Side-chain replacements in a minibinder directed at a Sphingomonadales response regulator

The target was a response regulator from Sphingomonadales, or possibly one domain of that protein. Its site comprised two helices, the neighbouring strands and their connecting loops, all near the amino terminus.

Target sequence: MGRIIYAEDDEIVAQVVIDALMKAGHAVGWLPDGEEALRAMQFRAPDLAILDQMMPSMNGGLVMREMRVTPSLVSVPILMLTAIDAQESEKIAFFEGADDYMTKPFDADELVFRAEELMMQKMRRAHPQTLNR

Starting 93-residue minibinder: QTLDEVQQEMDDEGIPIGLDGVTLELFNPDPDSPDEAGALYFPFVQVNNYSPKELKKLIRFLDKLEKAAKNKSLKRQIKVNKKVVEKWLKEAQ

The two are predicted to dock like this:
Amino acid sequence: MGRIIYAEDDEIVAQVVIDALMKAGHAVGWLPDGEEALRAMQFRAPDLAILDQMMPSMNGGLVMREMRVTPSLVSVPILMLTAIDAQESEKIAFFEGADDYMTKPFDADELVFRAEELMMQKMRRAHPQTLNR
Amino acid sequence: QTLDEVQQEMDDEGIPIGLDGVTLELFNPDPDSPDEAGALYFPFVQVNNYSPKELKKLIRFLDKLEKAAKNKSLKRQIKVNKKVVEKWLKEAQ
Repeated sequence: MGRIIYAEDDEIVAQVVIDALMKAGHAVGWLPDGEEALRAMQFRAPDLAILDQMMPSMNGGLVMREMRVTPSLVSVPILMLTAIDAQESEKIAFFEGADDYMTKPFDADELVFRAEELMMQKMRRAHPQTLNR
Repeated sequence: QTLDEVQQEMDDEGIPIGLDGVTLELFNPDPDSPDEAGALYFPFVQVNNYSPKELKKLIRFLDKLEKAAKNKSLKRQIKVNKKVVEKWLKEAQ
């Protein structure tokens, strides 16, 4: 179980992802734009940020850069969602600050799996002798 | 009716807040320029075990939260989460 901030402006995609994450037992704060997502995280750091690359007021790349210079957010895992039409080398350079990424279109169950892996890796670094189940 | 009053009614009527219920976090970025934006967190796992009666009650409280919210983004967050709960109600009937 984790506290997840999910930034996504497409309400149909958001409903699918929210449903999948909550059924997996996570608390999800969905925000429709990056600026509000960043403000919510600055108020209370999540266990994971899932950021869509393309959002109207502040894109996911800018949100990620702000998180990496914010002491309370610097270690929060980031899963970046990106468009598939970017060249591979440009994608790598763009997402060097993210912990993982997925290309659109994506499977919601695979997104949940990767989200749980990222949060589990953070937990293992904090408690290397034990895993919480 | 304020957001806090609706949340208190939810708690009083046995819809848990926090781990087993709907959690609303409000934040205010600047005392001289207040912003009523917030983040709505749904509880993990326990919500999908709600009975149809409990899900209907949750939907009514989400309607009250939407009406009480002044921020457009927060209203939108509540509306989308309400659609997810409505889907669960349909699945439970």

All structures and effects on binding were estimates from computational prediction, not measurements.

In the starting model, the binder's third helix lay along target residues from Glu11 to Lys23 and against target Trp30. Binder Arg76, Lys87 and Glu91 formed salt bridges with target Glu11, Asp19 and Lys23, respectively. The binder's first strand and following loop covered target Arg39 and Phe43, while its second strand reached target Ile5, Met22 and Gly29. Each candidate was made from, and compared with, the best design so far, called the working design.

1. The first candidate changed phenylalanine 42 to valine, proline 43 to isoleucine, tyrosine 50 to arginine and asparagine 81 to phenylalanine, and in the prediction it looked like an improvement. In the binder's third helix, Asn81 had only grazed the target, whereas Phe81 rested against target Ile18, Met22, Val28 and Trp30, a hydrophobic patch suited to an aromatic ring. The pose shifted: position 42 in the second strand moved from target Met22 to Leu31, Ile43 remained marginal, and loop residue Arg50 approached target Lys23 despite their like charges. Phe81 was a plausible contributor, although its effect was not isolated. All four replacements were carried forward.

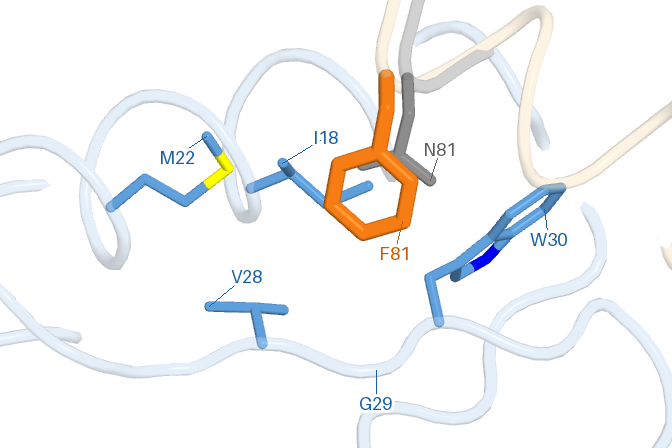
Asparagine 81 to phenylalanine beside target Ile18, Met22, Val28 and Trp30, with the old side chain gray, the new one orange and target residues blue. Dashes in these pictures mark polar contacts in a single prediction; the description keeps to bonds found in a majority of the models.

2. Changing asparagine 28 to methionine seemed to do nothing for predicted binding. Both side chains, in the first strand, merely brushed target Phe43, so the added hydrophobic surface probably had little to cover. The working design was retained.

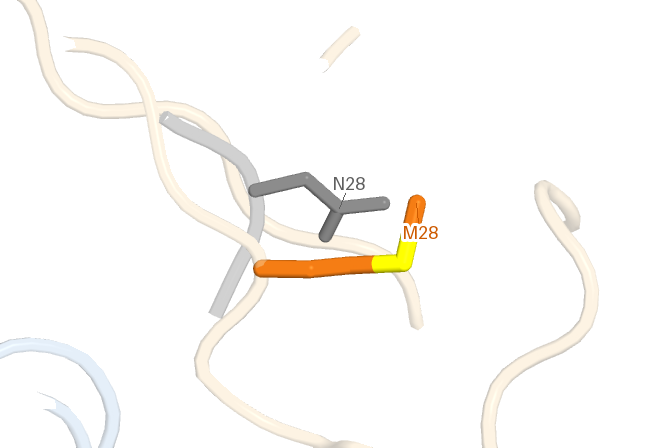
Asparagine 28 to methionine, with no target residue near enough to be drawn.

3. Together, proline 29 to aspartate, tyrosine 41 to tryptophan, arginine 76 to proline and valine 84 to tyrosine greatly weakened predicted binding and were discarded. Binder Arg76 had paired with target Glu11, hydrogen-bonded to the Asp9 backbone and lain against Trp30 and Pro32. Proline, which also tends to disrupt helices, kept only the Trp30 contact. Further along that helix, Tyr84 lost target Gln15 and Ile18 while gaining Met22. Loop residue Asp29 formed a salt bridge with target Arg39, and Trp41 made no lasting contact. The losses along the helix offered a likely explanation.

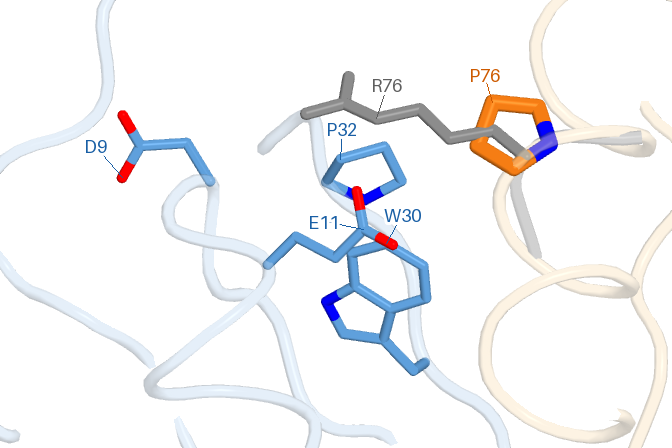
Arginine 76 to proline, with target Asp9, Glu11, Trp30 and Pro32.

4. Isoleucine 43 to leucine, phenylalanine 44 to methionine and arginine 50 to lysine were evaluated jointly, and the computed effect was neutral. In the second strand, Phe44 had covered target Arg3, Ile5, Val28 and Gly29. Methionine exchanged Ile5 for Ala27, suggesting that a flexible hydrophobic chain could serve there. Leu43 remained peripheral, and Lys50 still touched target Lys23. None was adopted.

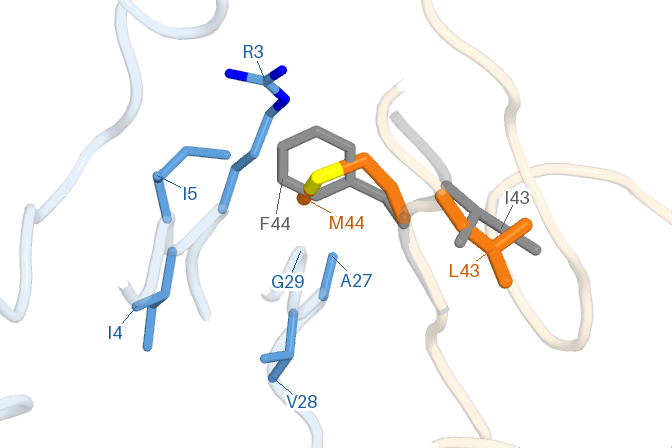
Phenylalanine 44 to methionine and isoleucine 43 to leucine, near target Arg3, Ile5, Ala27, Val28 and Gly29.

5. With valine 45 to alanine, arginine 76 to valine and valine 84 to tryptophan, interaction was predicted to be strongly disfavoured. Binder Val45 had touched target Met22 and joined the second strand to target Val28 through a backbone hydrogen bond; alanine held neither firmly. Val76 lost all of the arginine's polar contacts, and Trp84 lost target Asp19. Strand and helix thus appeared to loosen together, and the candidate was dropped.

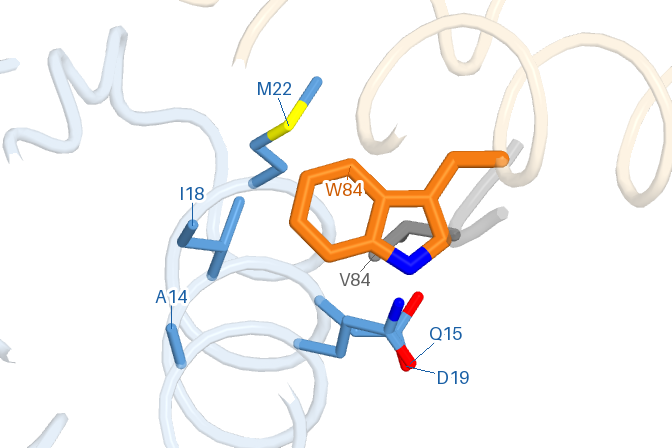
Valine 84 to tryptophan, with target Gln15, Ile18, Asp19 and Met22.

6. Glutamate 91 to glutamine was compared with the working design, and its modelled binding was judged equivalent. Removing the charge near the end of the third helix abolished a salt bridge with target Lys23, which therefore seemed to contribute little. Glutamate was kept.

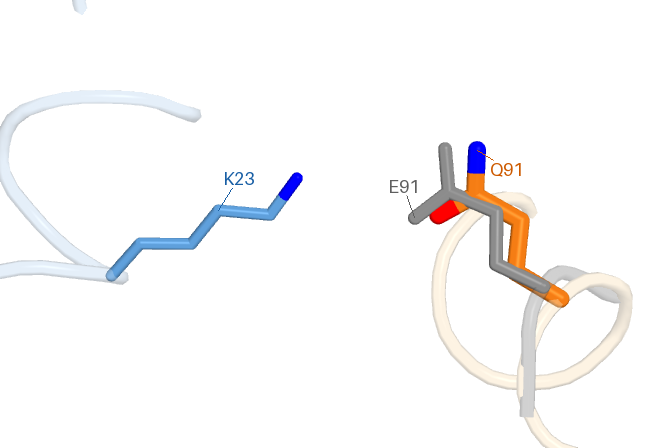
Glutamate 91 to glutamine, beside target Lys23.

7. The candidate carrying proline 29 to isoleucine, valine 45 to tyrosine, glutamine 46 to tyrosine and glutamate 91 to proline looked like a large step backward in the prediction. Tyr45 lost the backbone bond to target Val28 and the contact with Met22, while Tyr46 gave up target Met1, His26 and Ala27. Two adjacent bulky rings may have kept the second strand from seating. Ile29 also lost target Ala40, and Pro91 lost target Lys23. The working design stood.

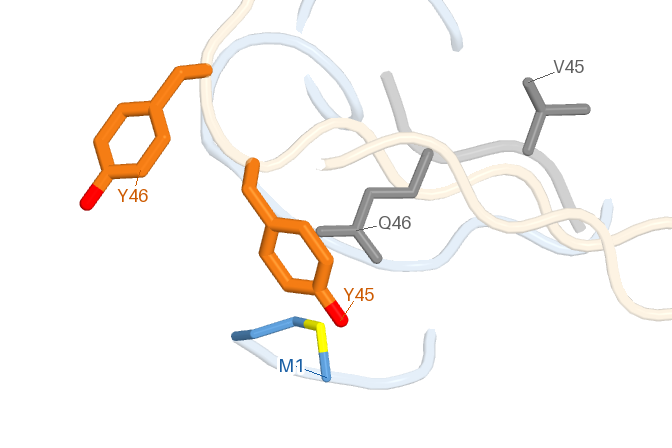
Glutamine 46 to tyrosine and valine 45 to tyrosine near target Met1, with the old binder laid onto the new pose.

8. Changing isoleucine 43 to proline, arginine 50 to lysine and valine 80 to alanine seemed to hurt predicted binding. In the third helix, Ala80 kept target Trp30 but no longer reached Glu11, and binder Arg76 and Phe81 both lost their hold on that tryptophan. Pro43 and Lys50 made only glancing contacts. Looser packing around target Trp30 was a possible cause, although proline may also have strained the strand. The candidate was set aside.

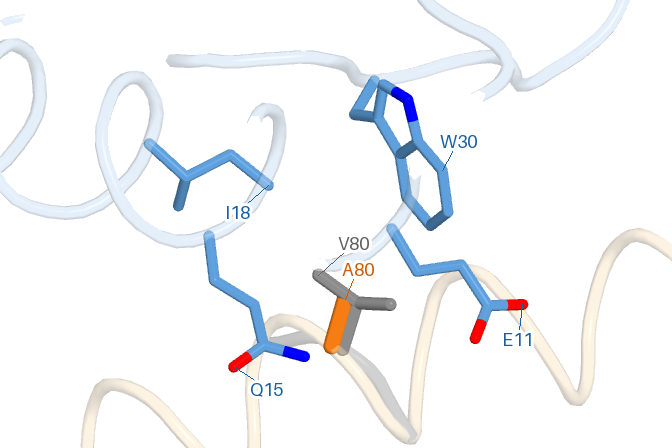
Valine 80 to alanine, with target Glu11, Gln15, Ile18 and Trp30.

9. Proline 29 to leucine improved predicted binding. This loop position kept its contacts with target Ala40 and Phe43, and now also lay against Arg39 and hydrogen-bonded to it through the binder backbone. Binder Asp30 gained a salt bridge to the same arginine, and Val42 reached target Ala40. Removing the proline ring probably let the loop settle while leucine preserved the hydrophobic contact. Leu29 entered the working design.

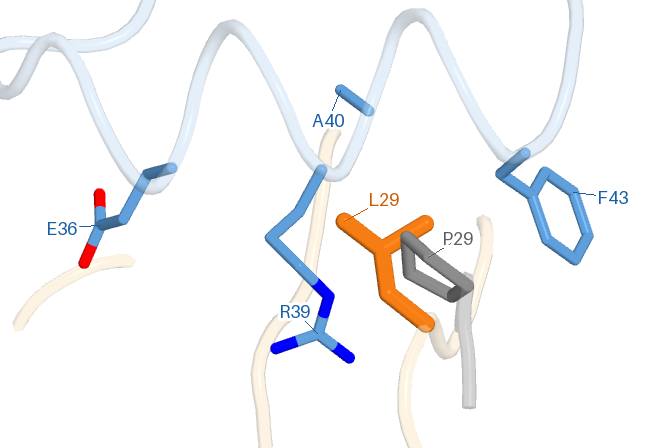
Proline 29 to leucine, with target Glu36, Arg39, Ala40 and Phe43.

10. Valine 84 to isoleucine was evaluated, and the predicted effect was neutral. Isoleucine met the same target residues, Gln15, Ile18 and Asp19, although a few other contacts along the helix lapsed. One extra carbon on a similarly branched side chain was apparently tolerated without benefit, and valine remained.

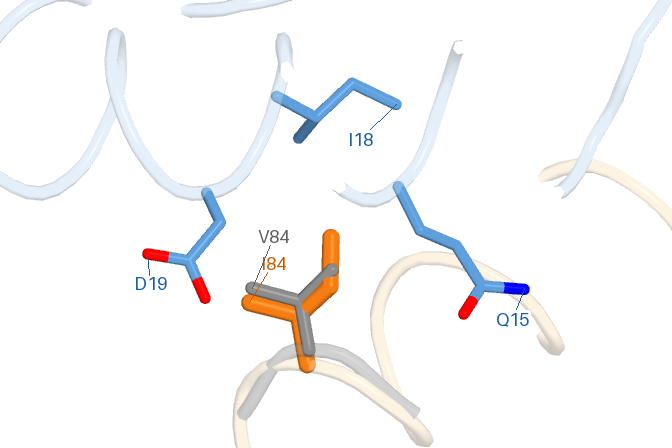
Valine 84 to isoleucine, with target Gln15, Ile18 and Asp19.

11. With leucine 29 to tryptophan, aspartate 30 to glutamate and phenylalanine 44 to leucine, modelled interaction was disfavoured. Trp29 still touched target Arg39 but lost the hydrogen bond to it, along with Ala40 and Phe43. Glu30 formed no salt bridge despite keeping the charge. Leu44 lost target Ile5, but methionine had done so without penalty, which made the loop the more likely source of the decline. Nothing was carried forward.

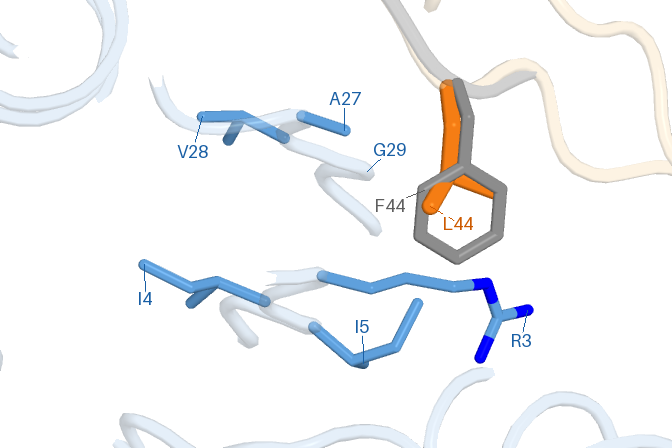
Phenylalanine 44 to leucine, with target Arg3, Ile5, Val28 and Gly29.

12. A candidate combining phenylalanine 27 to isoleucine, leucine 40 to glutamate and tryptophan 88 to tyrosine was judged equivalent to the working design in computed binding. Ile27, in the first strand, still met target Phe43. Loop residue Glu40 paired with target Arg39 but sat near Glu36, so attraction and repulsion may have cancelled. In the third helix, Tyr88 preserved the contacts with target Asp19, Met22 and Lys23 and added a hydrogen bond to the Asp19 backbone. The working design was unchanged.

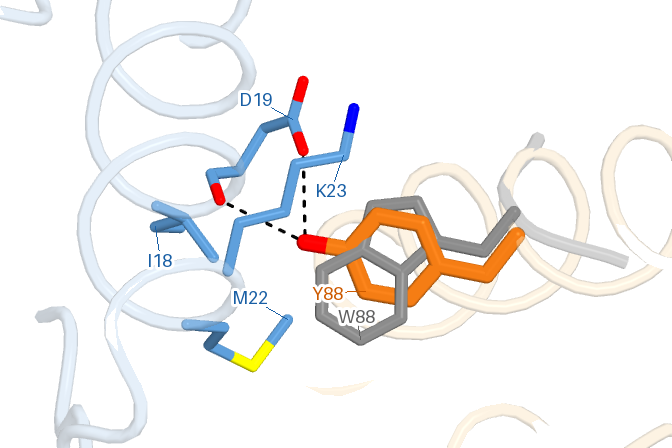
Tryptophan 88 to tyrosine, with target Ile18, Asp19, Met22 and Lys23.

13. Phenylalanine 44 to arginine, tryptophan 88 to tyrosine and glutamate 91 to aspartate together looked like a step backward in predicted binding. The new arginine brought positive charge close to target Arg3 and Arg44, and binder Glu25 lost its salt bridge to the former. Repulsion was a reasonable explanation, but Tyr88 also kept only target Lys23 this time. Asp91 preserved the pairing with that lysine. The candidate was rejected.

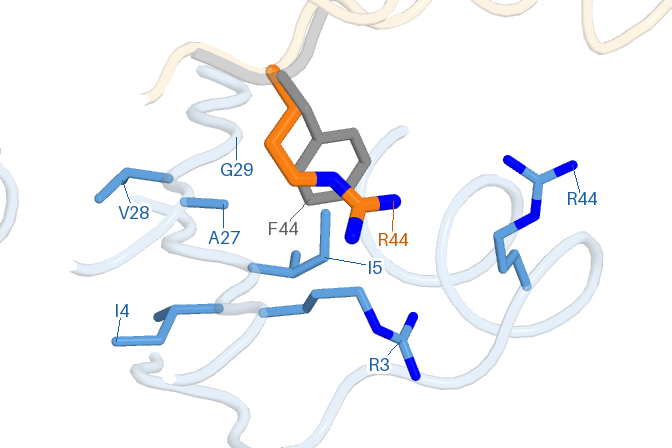
Phenylalanine 44 to arginine, with target Arg3, Ala27, Val28 and Arg44.

14. Changing aspartate 11 to glutamate, proline 34 to glutamate and glutamate 54 to alanine seemed to help predicted binding. These binder positions, in the first helix, a loop and the second helix, had no persistent target contact before or after. Elsewhere, binder Arg50 ceased to rest on target Lys23, and Glu91 lost its salt bridge to it. The contacts did not explain the gain. All three replacements joined the working design.

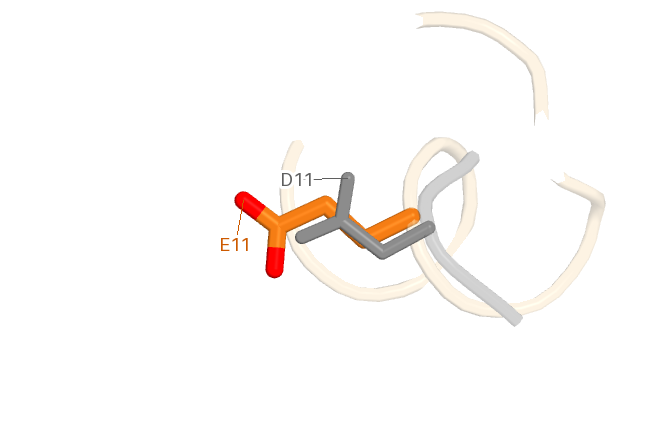
Aspartate 11 to glutamate, with no target residue near enough to be drawn.

15. Phenylalanine 44 to tyrosine, valine 45 to phenylalanine, arginine 76 to serine and lysine 83 to glutamate jointly weakened predicted binding and were not kept. Both strand replacements preserved their contacts, and Glu83 in the third helix added a hydrogen bond to target Gln15. Ser76, however, replaced the arginine's network with just a hydrogen bond to target Glu11, and binder Phe81 lost target Val28 and Trp30. The cost thus appeared to lie along the helix, though no single replacement could be blamed.

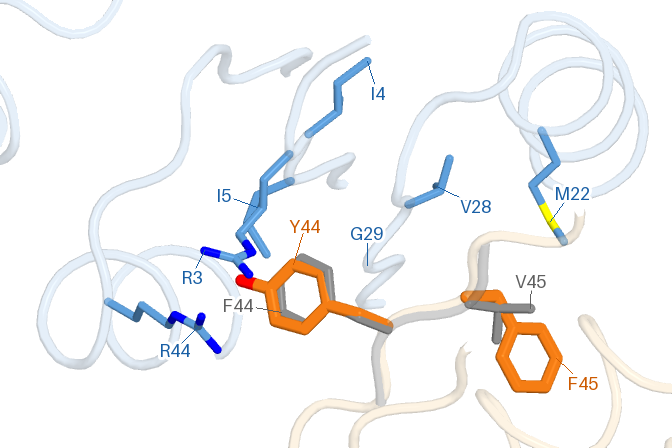
Phenylalanine 44 to tyrosine and valine 45 to phenylalanine, with target Arg3, Ile5, Met22, Val28 and Gly29.

16. Valine 42 to alanine was evaluated, and the computed verdict was neutral. The shorter side chain scarcely reached target Leu31 and Ala40, against which valine had rested, implying that this packing was dispensable. Valine stayed in the working design.

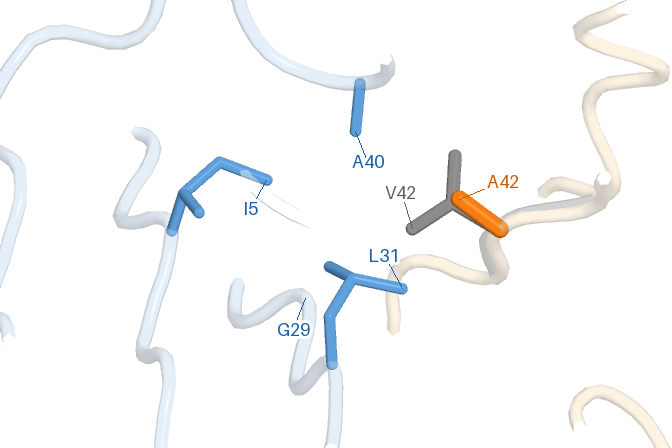
Valine 42 to alanine, with target Ile5, Gly29, Leu31 and Ala40.

17. With phenylalanine 44 to histidine, valine 80 to tryptophan and valine 84 to phenylalanine, interaction was expected to be strongly disfavoured. The more polar His44 lost target Arg3 and Ile5, and the salt bridge from binder Glu25 to target Arg3 disappeared. Trp80 and Phe84 kept the valines' partners, with Trp80 adding target Gln15, but binder Arg76 lost its bond to the target Asp9 backbone. The large rings may have crowded the helix. The candidate was discarded.

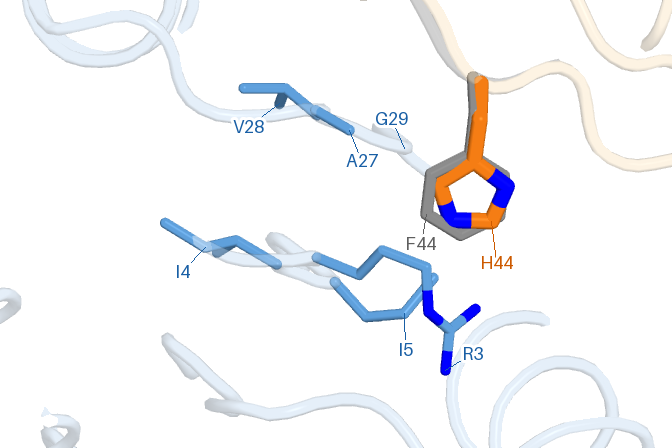
Phenylalanine 44 to histidine, with target Arg3, Ile5, Val28 and Gly29.

18. Phenylalanine 27 to tryptophan, phenylalanine 44 to histidine, glutamine 77 to histidine and glutamate 91 to alanine were compared as a set with the working design, and predicted binding was judged worse. Trp27 gained target Arg3 and Arg44, and His77 in the third helix gained target Leu31 and Pro32, while Ala91 gave up only a faint contact. His44 again lacked target Ile5, and binder Glu25 again lost its salt bridge. The added contacts apparently did not offset the disturbance there, and the set was not adopted.

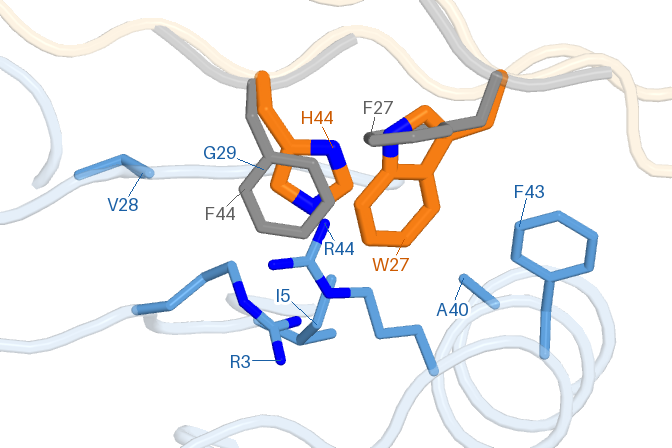
Phenylalanine 44 to histidine and phenylalanine 27 to tryptophan, with target Arg3, Ile5, Val28, Phe43 and Arg44.

19. The candidate with leucine 29 to glutamate, glutamine 46 to glutamate and valine 84 to leucine looked like a large step backward in modelled binding. Glu29 formed a salt bridge with target Arg39, but binder Asp30 lost its own, and the leucine's backbone hydrogen bond and contacts with target Ala40 and Phe43 vanished. Glu46, lacking the amide donor, lost the hydrogen bond to the target Gly25 backbone. Leu84 kept the valine's partners, so the visible losses lay in the loop and strand. None of the replacements was retained.

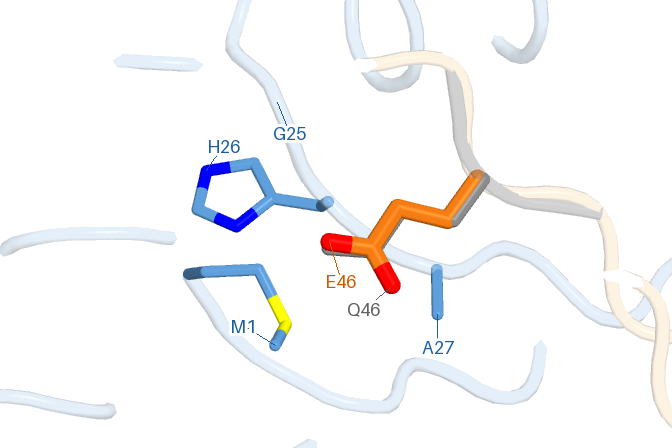
Glutamine 46 to glutamate, with target Met1, Gly25, His26 and Ala27.

The best design overall was candidate 14, which also carried the replacements of candidates 1 and 9. Its predicted binding was far better than that of the starting design, and its interface was modelled with confidence.

Final sequence: QTLDEVQQEMEDEGIPIGLDGVTLELFNLDPDSEDEAGALYVIFVQVNNRSPKALKKLIRFLDKLEKAAKNKSLKRQIKVFKKVVEKWLKEAQ

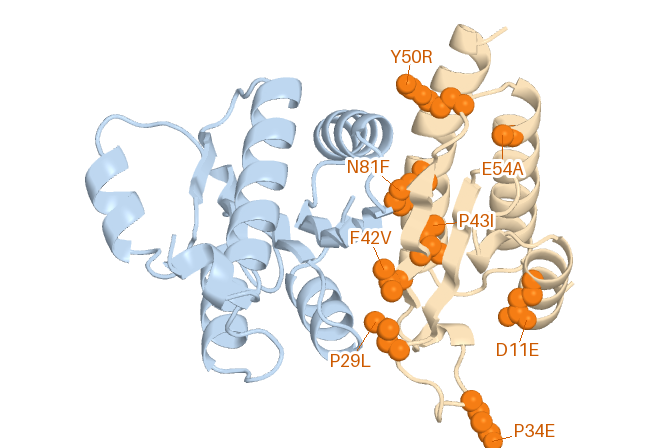
The final complex, with the target pale blue, the binder pale orange and side chains that differ from the start shown as orange spheres.

Along the binder's third helix, the predictions favoured arginine at 76 for target Asp9 and Glu11, phenylalanine at 81 for the hydrophobic patch around target Ile18 and Trp30, and compact branched residues, namely valine at 80 and valine or isoleucine at 84. Lys87 and a hydrogen-bonding aromatic residue at 88 complemented target Asp19. In the second strand, they favoured phenylalanine or methionine at 44, valine at 45 with its backbone paired to target Val28, and glutamine at 46. Target Arg39 and Phe43 were best served by binder Leu29, the only gain traced to a single replacement, alongside Asp30 and a hydrophobic residue at 27. The Val42 packing and Glu91 salt bridge appeared optional.

The predictions disfavoured candidates that removed Arg76, put arginine or histidine at 44, placed acidic residues or tryptophan at 29, introduced aromatic rings at 80 or 84, or broke the strand pairing. Because those replacements always came with others, each was a feature to avoid by inference rather than an isolated cause.